Scientist: The target is a ribosomal protein L14e domain-containing protein from Brassicaceae: MGFKRYVEIGRVALVNYGEDHGKLVVIVDVVDQNRALVDAPDMERIQMNFKRLSLTDIVIDINRVPKKKALIEAMEKAGECCVM

The starting antibody Fv is: VH: EVQLQQSGTVLARPGASVKMSCEASGYKSTFVSFHWVKQRPGQGLEWIGAIFLQDGYTSYIQKFKGKAKLTAVTSTTSVYMELSSLTNEDSAVYYCTLIVRLTFNQYWGQGTLVTVSA VL: EIVLTQSPVTLSVTPGDSVSLSCRASRDIGYSVHWFQQTSHESPRLLIKYASLRASGIPSRFSGSGSGTDFTLSINSVETEDFGMYFCQQSLKSPYTFGGGTKLEIK

In silico complex, binder last:
Amino acid sequence: MGFKRYVEIGRVALVNYGEDHGKLVVIVDVVDQNRALVDAPDMERIQMNFKRLSLTDIVIDINRVPKKKALIEAMEKAGECCVM
Amino acid sequence: EVQLQQSGTVLARPGASVKMSCEASGYKSTFVSFHWVKQRPGQGLEWIGAIFLQDGYTSYIQKFKGKAKLTAVTSTTSVYMELSSLTNEDSAVYYCTLIVRLTFNQYWGQGTLVTVSA
Amino acid sequence: EIVLTQSPVTLSVTPGDSVSLSCRASRDIGYSVHWFQQTSHESPRLLIKYASLRASGIPSRFSGSGSGTDFTLSINSVETEDFGMYFCQQSLKSPYTFGGGTKLEIK
Repeated sequence: MGFKRYVEIGRVALVNYGEDHGKLVVIVDVVDQNRALVDAPDMERIQMNFKRLSLTDIVIDINRVPKKKALIEAMEKAGECCVM
Repeated sequence: EVQLQQSGTVLARPGASVKMSCEASGYKSTFVSFHWVKQRPGQGLEWIGAIFLQDGYTSYIQKFKGKAKLTAVTSTTSVYMELSSLTNEDSAVYYCTLIVRLTFNQYWGQGTLVTVSA
Repeated sequence: EIVLTQSPVTLSVTPGDSVSLSCRASRDIGYSVHWFQQTSHESPRLLIKYASLRASGIPSRFSGSGSGTDFTLSINSVETEDFGMYFCQQSLKSPYTFGGGTKLEIK
């Protein structure tokens, strides 16, 4: 557990490409060595290659593969607790 | 407390350009975007575009591509919108908003009135 | 681009009435809708984010519901300060469009 960012459930990442450029997404599952299942309040849940993502220091408290509404509520709680 | 202060009223002639400003203070997140919204008198809200401070990426509705230009100065958290080739259809209040990207917490400036007349 | 259609265009009510305002999206947008109130001569303010979450400081008489394409803003027991314009906005895909608005006016 150094200071490096790791892929984990709840990790927030920035999308670097495509129509979702600039969106913050949450890793909700790991598909394989190259891809994660990502989701956010403002996007559809999709598989995305890690090359398209920049990991942030932000990790939110969620279960793996949460329902969308639970994800939204968890992100709201994270924002209320900590200025993000 | 987040506060957005916009520049003052502009009186302009047709064909001119105007550059208006929005200065934000009191926020801590690095993942924010500034959005601009047009409202003509008695009309609804019209989204113009956004600028993302982390990398300067911009996005516009098609109607405003080539018409509006968004720029930012990240060191002072100032955002600018320039409108070119003004017509009386551009007479409106222009709002600047700041959105915290993770939670959609949103803050609005007081608006800038632009009046275009011959 | 995603079109949001608000109805009714105008809603005339007496203080104390309960009302519902509709926002319909041209495609499935999940929960990516937000509601704003604009009273005369002021900037809009956020009421509801992500279909159902009240923004900070918003009275509990305001509530939101819906998902997919059909969304509702409800106001229980309208107060005199509630009269004005209400807009929905989608945040799923740029351009982040607004609905045309619903005017809530005193009967």

Where does it sit?

Colleague: The heavy chain covers a largely hydrophobic patch around target Leu24, Ile58 and Met75, and the loop at His21. The light chain meets the Pro41 to Glu44 loop and the helix carrying Lys68, Ile72 and Glu76. Numbering is sequential along each chain, and residues not marked heavy or light are the target's. All structures and binding effects here come from computation, not experiment.

Scientist: With the starting design as the reference, what does heavy Ser29Tyr + heavy Phe31Leu + light Ser52Pro do?

Colleague: It is predicted to diminish binding. Heavy Leu31 keeps Leu24 but loses Thr56 and Ile58, and heavy Tyr29 gives up a hydrogen bond to the Met84 backbone. Light Pro52 makes no stable contact, and two light-chain hydrogen bonds to Asp42 disappear. Any of these losses could matter.

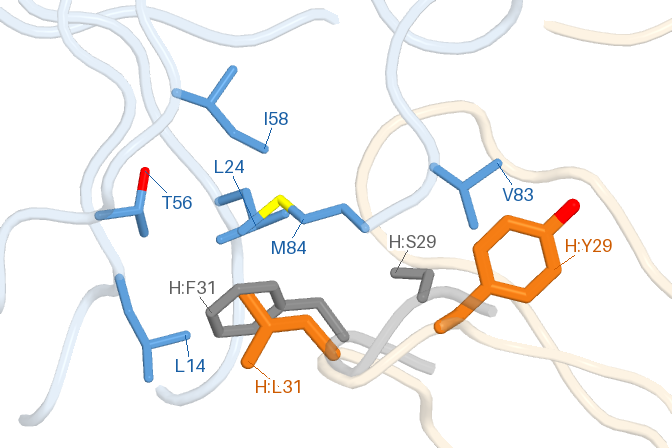
Heavy Phe31Leu and Ser29Tyr near Leu24, Thr56 and Met84, with old side chains gray, new ones orange and target residues blue. In every panel, a dashed line is a polar contact in that particular model; the text follows the consensus of the predictions, so the two can differ.

Scientist: What about heavy Lys28Thr + light Gly30Glu + light Leu92Phe?

Colleague: Predicted affinity is higher, and this becomes the reference. Light Glu30 forms a salt bridge with Lys68, where glycine offered no side chain. Light Phe92 spreads across Asp42, Met43 and Glu44, trading away a backbone hydrogen bond to Lys23, while heavy Thr28 lets go of Val83. The charge pair and broader packing are both plausible contributors.

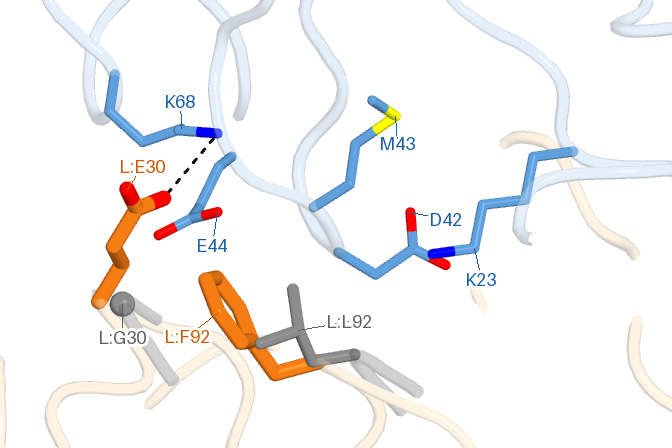
Light Leu92Phe and Gly30Glu with Asp42, Met43, Glu44 and Lys68.

Scientist: How does heavy Tyr57Phe + heavy Leu102Ile compare?

Colleague: It scores level with the reference, which stays. Heavy Phe57 still lies against His21, so the hydroxyl seems dispensable. Heavy Ile102 keeps Met75 but loses Leu24, apparently at little cost.

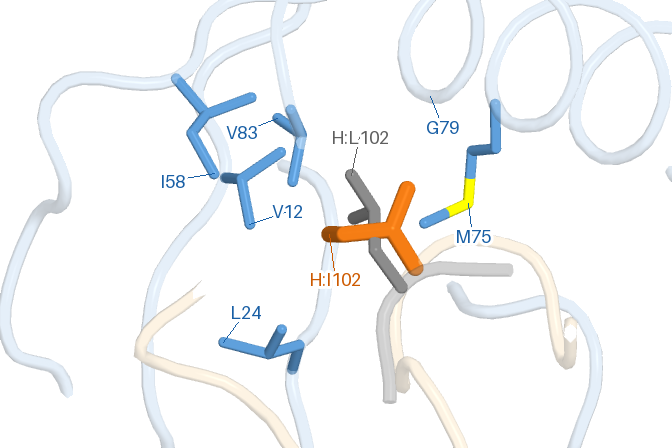
Heavy Leu102Ile near Leu24 and Met75.

Scientist: And heavy Thr28Val + heavy Ser29Val?

Colleague: The pair is predicted to be harmless, with no gain to keep. The old residues only graze Met84 and Val83, and neither valine settles against the target, so the added hydrophobic surface seems unused.

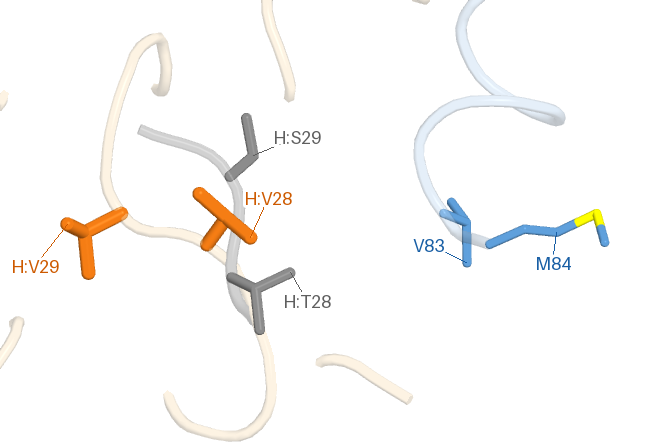
Heavy Thr28Val and Ser29Val beside Val83 and Met84.

Scientist: What happens with heavy Phe31Leu + heavy Leu102Val?

Colleague: They are predicted to impair binding. Heavy Leu31 again misses Thr56, and heavy Val102 only skims Leu24 and Met75, which leucine packs against. Shrinking both side chains probably leaves the hydrophobic patch underfilled.

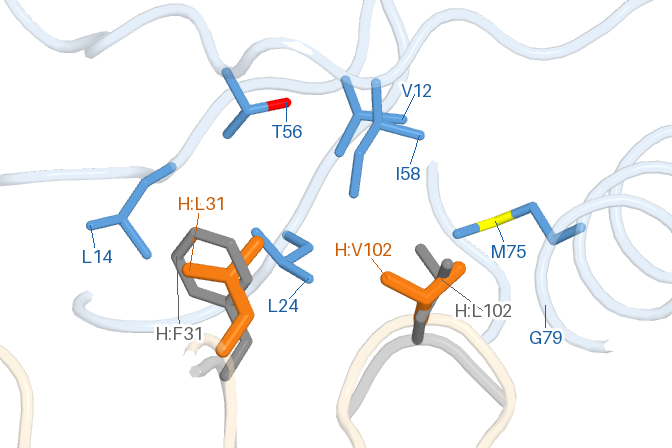
Heavy Leu102Val and Phe31Leu around Leu24, Thr56 and Met75.

Scientist: The next round is heavy Phe31Ser + light Leu53Phe.

Colleague: That scores below the reference. Heavy Ser31 loses Thr56 and hardly reaches Leu24. Light Phe53 extends its position's contact from Glu76 to Ile72 and Glu73, yet the design still slips. Together with the leucine variants, this suggests heavy position 31 needs a ring's reach.

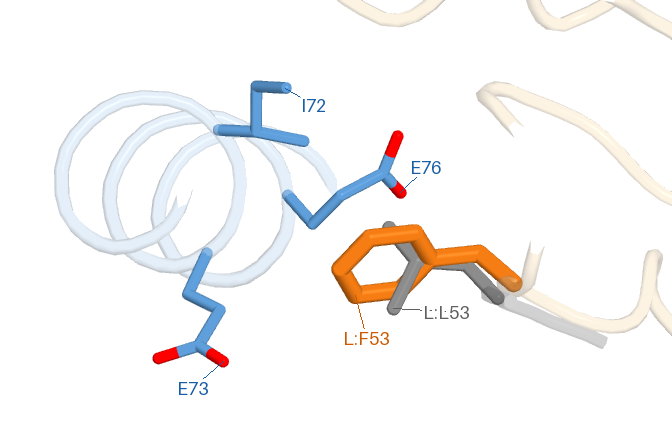
Light Leu53Phe with Ile72, Glu73 and Glu76.

Scientist: What of heavy Gln54Asn + light Ser91Glu?

Colleague: Predicted affinity is about the same, so neither is kept. Heavy position 54 brushes Leu14 either way. Light Glu91 puts a negative charge near Asp42, while heavy Arg101 gains a salt bridge to that aspartate, perhaps offsetting the repulsion. Backbone hydrogen bonds to Gly22 and Pro41 are lost.

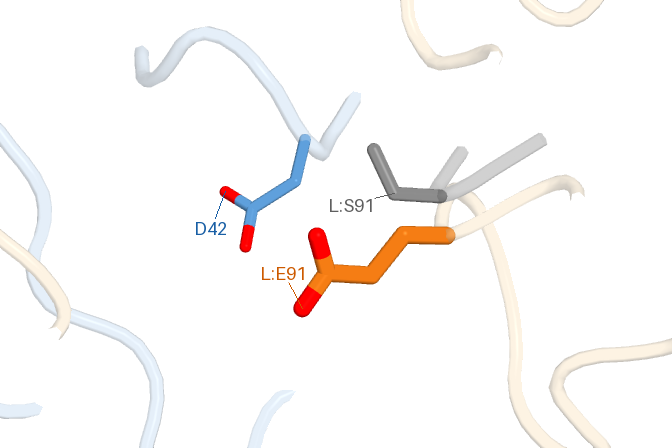
Light Ser91Glu next to Asp42.

Scientist: And heavy Tyr57Lys + light Lys49Arg + light Leu53Lys?

Colleague: Predicted affinity is far lower. Heavy Lys57 still touches His21 and adds a hydrogen bond to the Asn16 backbone, but heavy Asp55 loses its bond to His21. Light Arg49 preserves the salt bridge with Glu76, whereas light Lys53 largely abandons the leucine's packing there. Replacing two packing residues with flexible, charged ones may be the cost.

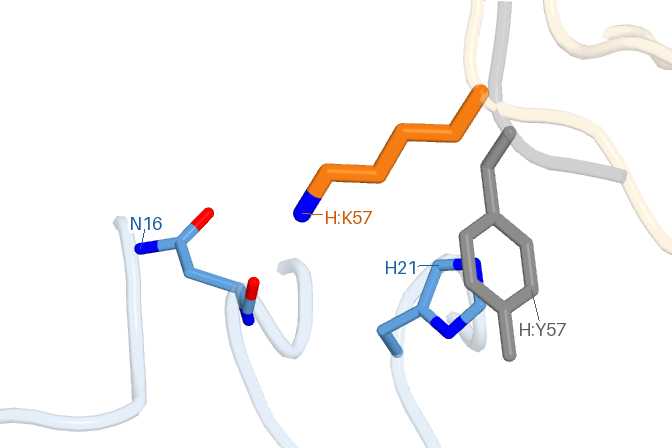
Heavy Tyr57Lys with Asn16 and His21.

Scientist: How does heavy Arg101Ile + light Glu30Leu + light Lys93Asn fare?

Colleague: The set is predicted to be harmful. Heavy Ile101 rests on Leu24 but cannot supply arginine's hydrogen bond to the Gly22 backbone. Light Leu30 swaps the Lys68 salt bridge for packing against Met43 and Glu44, and light Asn93 drops a faint contact with Glu19. Hydrophobic contact seems a poor substitute for these polar links.

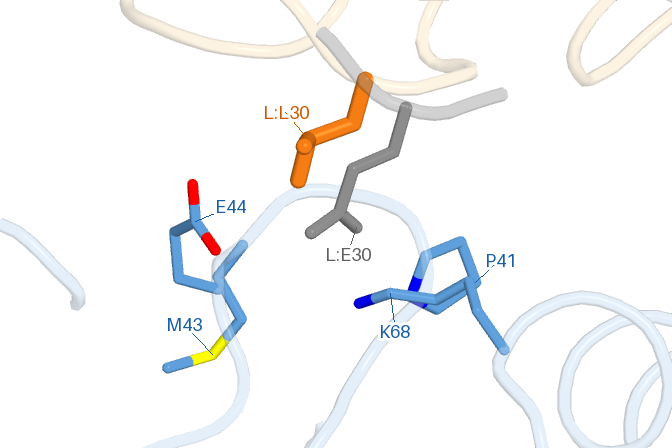
Light Glu30Leu among Met43, Glu44 and Lys68.

Scientist: What about heavy Asp55Pro + light Tyr31Ser?

Colleague: It is predicted to diminish binding sharply. Heavy Pro55 cannot keep the hydrogen bond to His21. Light Tyr31 lies across Lys68, Lys69 and Ile72, where a ring suits both isoleucine and the lysines' hydrocarbon stems, and serine loses all three. Both chains give up a hold, so the blame can't be divided.

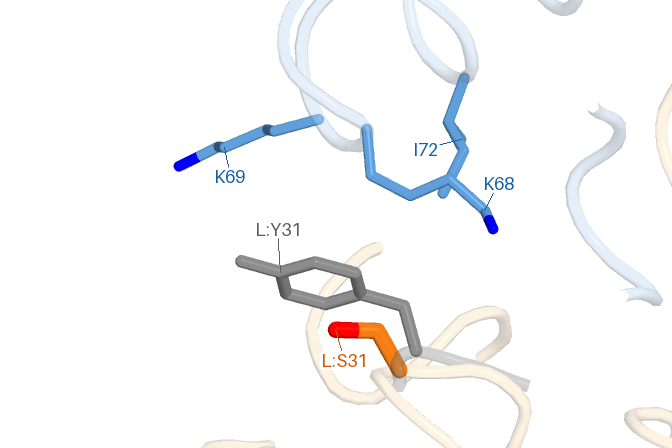
Light Tyr31Ser opposite Lys68, Lys69 and Ile72.

Scientist: And heavy Phe52Leu + light Tyr31Asp + light Tyr96Trp?

Colleague: That scores far below the reference. Light Asp31 only grazes Lys68 and Ile72, so an opposite charge apparently doesn't replace the ring. Heavy Leu52 also loosens the packing on Gly22, and light Trp96 loses a marginal contact with Lys23.

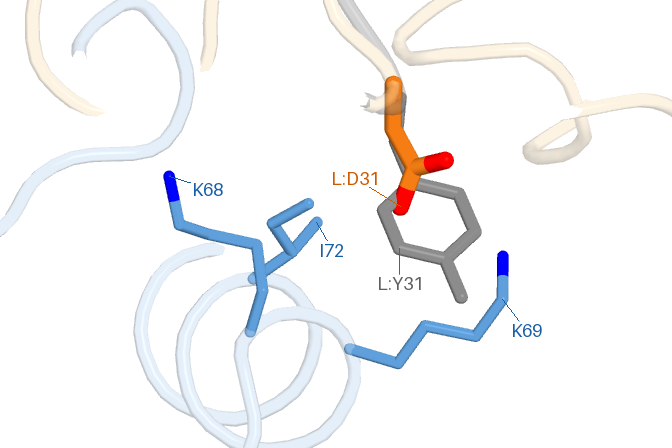
Light Tyr31Asp near Lys68, Lys69 and Ile72.

Scientist: What comes of heavy Gly26Asn + heavy Leu102Phe + light Ser52Ala?

Colleague: Predicted affinity is essentially unchanged, and the reference stands. Heavy Phe102 keeps Leu24 and Met75 and reaches further, including to Val12, Ile58 and Ile60. Heavy Asn26 and light Ala52 make no lasting contact, and light Tyr31 loses Lys69. The patch has room for a ring, but wider contact brings no net gain here.

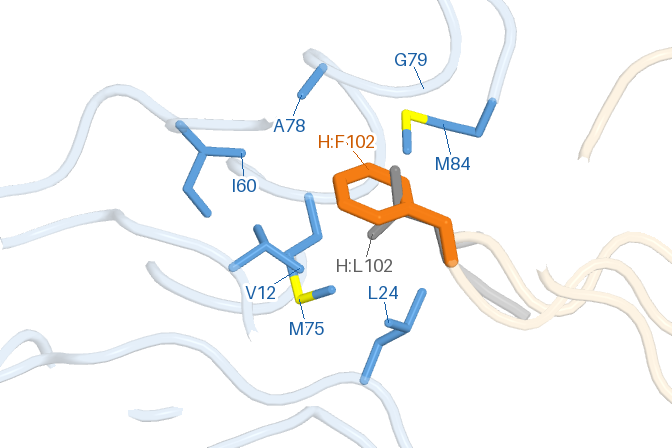
Heavy Leu102Phe among Val12, Leu24, Ile60 and Met75.

Scientist: Then heavy Phe52Asn + light Tyr31Trp + light Lys93His?

Colleague: These are predicted to be harmless, and none is carried forward. Light Trp31 loses Lys69 but holds Lys68 and Ile72, so another aromatic seems to serve. Heavy Asn52 only skims Gly22 and light His93 leaves Glu19, which suggests neither original contact is essential.

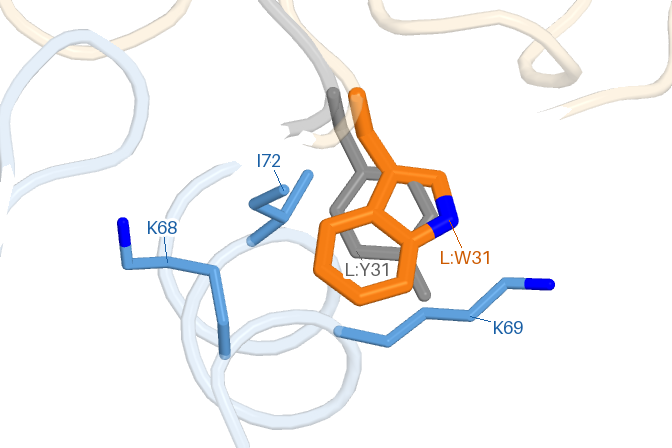
Light Tyr31Trp with Lys68, Lys69 and Ile72.

Scientist: What does light Tyr31Phe + light Ser32Tyr do?

Colleague: It is predicted to impair binding severely. No reliable pose emerges, so there are no new contacts to read. In the reference, light Ser32 hydrogen-bonds to the Pro41 backbone, and a tyrosine might not fit there, though that is conjecture.

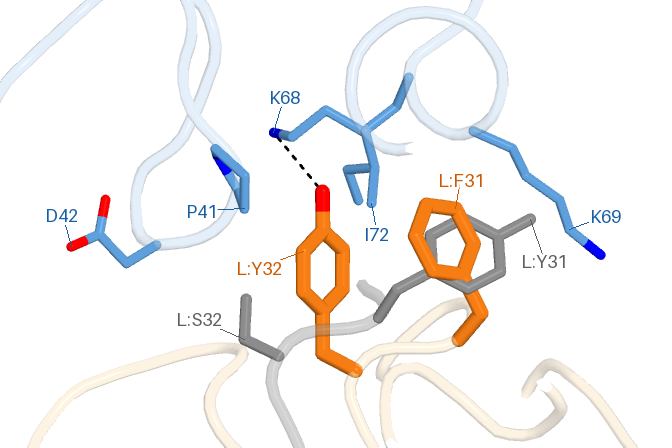
Light Ser32Tyr and Tyr31Phe with Pro41, Asp42, Lys68 and Ile72.

Scientist: And heavy Phe52Gln + light Tyr31Phe?

Colleague: This scores alongside the reference and doesn't replace it. Light Phe31 retains Lys68 and Ile72, though not Lys69. Heavy Gln52 stays against Gly22 and adds a hydrogen bond to the His21 backbone. Since light Phe31 is tolerated here, light Ser32Tyr is the likelier cause of the previous round's drop.

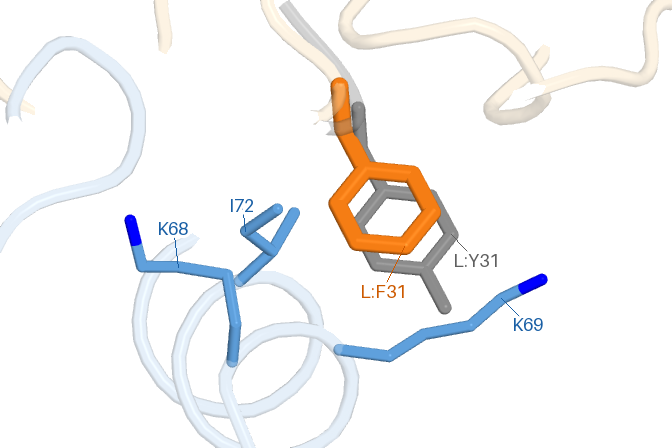
Light Tyr31Phe beside Lys68, Lys69 and Ile72.

Scientist: What about heavy Asp55Asn + heavy Thr103Tyr + light Phe92Leu?

Colleague: Predicted affinity holds steady, so the reference does too. Heavy Asn55 keeps the His21 hydrogen bond without a charge, and heavy Tyr103 gains packing on Gly79 and Cys82. Light Leu92 gives up Asp42 and Glu44 but recovers its backbone bond to Lys23. Either the phenylalanine matters little, or other gains cover its loss.

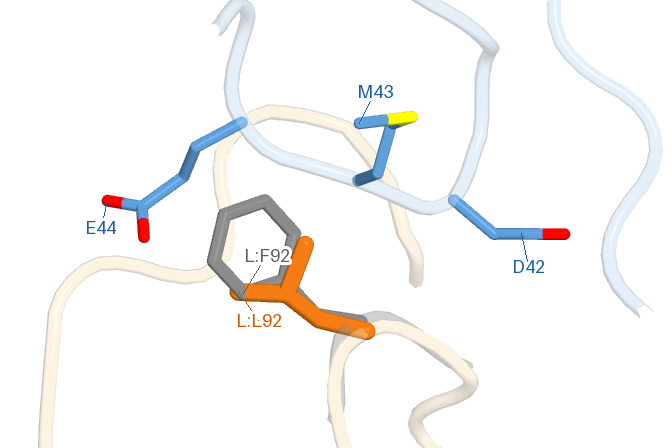
Light Phe92Leu with Asp42, Met43 and Glu44.

Scientist: How about heavy Leu102Phe + light Glu30Gln + light Ser32Asn?

Colleague: Predicted affinity is lower. Heavy Phe102 fills the patch much as it does in its earlier, neutral round, which points toward the light mutations. Light Gln30 reduces the Lys68 salt bridge to a hydrogen bond. Light Asn32 keeps the Pro41 bond while adding bulk against Asp42. The lost charge is a reasonable suspect, but it isn't isolated.

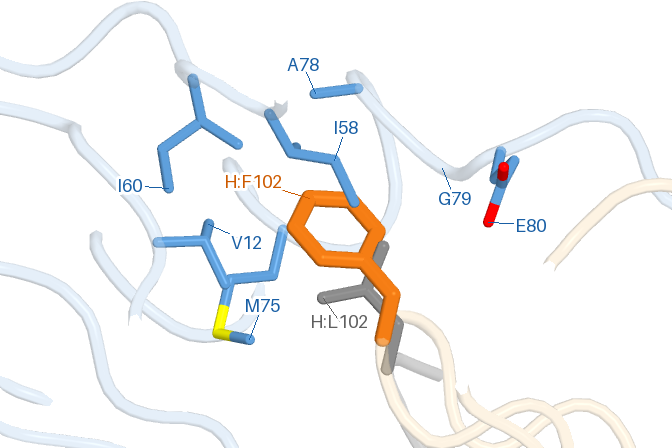
Heavy Leu102Phe near Val12, Ile58, Ile60 and Met75.

Scientist: And heavy Phe31Tyr + heavy Thr103Asn?

Colleague: They are predicted to boost binding, and become the reference. Heavy Tyr31 keeps Leu24 and Thr56 and adds Ile58. Heavy Asn103 settles against Glu76 and Gly79, which threonine only brushes, while light Leu53 leaves Glu76. Heavy Gly26 and Thr28 also form backbone hydrogen bonds with Met84 and Cys82, and heavy Val2 meets Val83. A closer fit to the target's tail may contribute, but neither mutation can take sole credit.

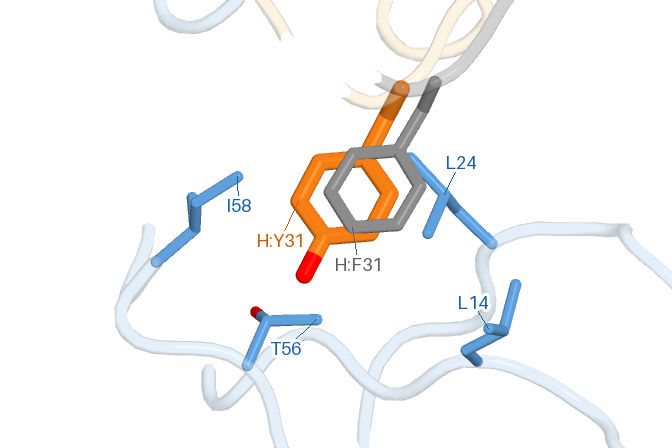
Heavy Phe31Tyr with Leu14, Leu24, Thr56 and Ile58.

Scientist: Which design comes out best overall?

Colleague: That one, with a confidently modelled interface and higher predicted affinity than the start. It carries heavy Lys28Thr + heavy Phe31Tyr + heavy Thr103Asn + light Gly30Glu + light Leu92Phe: VH: EVQLQQSGTVLARPGASVKMSCEASGYTSTYVSFHWVKQRPGQGLEWIGAIFLQDGYTSYIQKFKGKAKLTAVTSTTSVYMELSSLTNEDSAVYYCTLIVRLNFNQYWGQGTLVTVSA VL: EIVLTQSPVTLSVTPGDSVSLSCRASRDIEYSVHWFQQTSHESPRLLIKYASLRASGIPSRFSGSGSGTDFTLSINSVETEDFGMYFCQQSFKSPYTFGGGTKLEIK

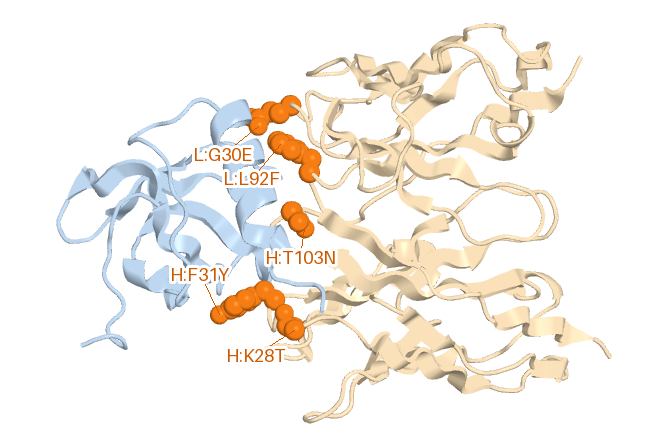
The final complex, with the target pale blue, the binder pale orange and side chains that differ from the start as orange spheres.

Scientist: So what does this target want from a binder?

Colleague: The predictions favor an aromatic ring at heavy 31 over Leu24, Thr56 and Ile58, and another at light 31 against Lys68 and Ile72. Heavy 102 suits a hydrophobic side chain of at least leucine's size near Met75, and the best design places heavy Asn103 against Glu76 and Gly79.

Around that packing, they favor light Glu30 paired with Lys68, a small light Ser32 at the Pro41 backbone, a hydrogen-bonding heavy 55 and an aromatic heavy 57 at His21, and heavy Arg101 by Gly22. Heavy 52 and light 92 look more forgiving.

They argue against dropping the ring at either position 31, putting bulk at light 32, removing the charge at light 30, or combining lysines at heavy 57 and light 53. Since every round changes several residues, these preferences are inferences from combinations.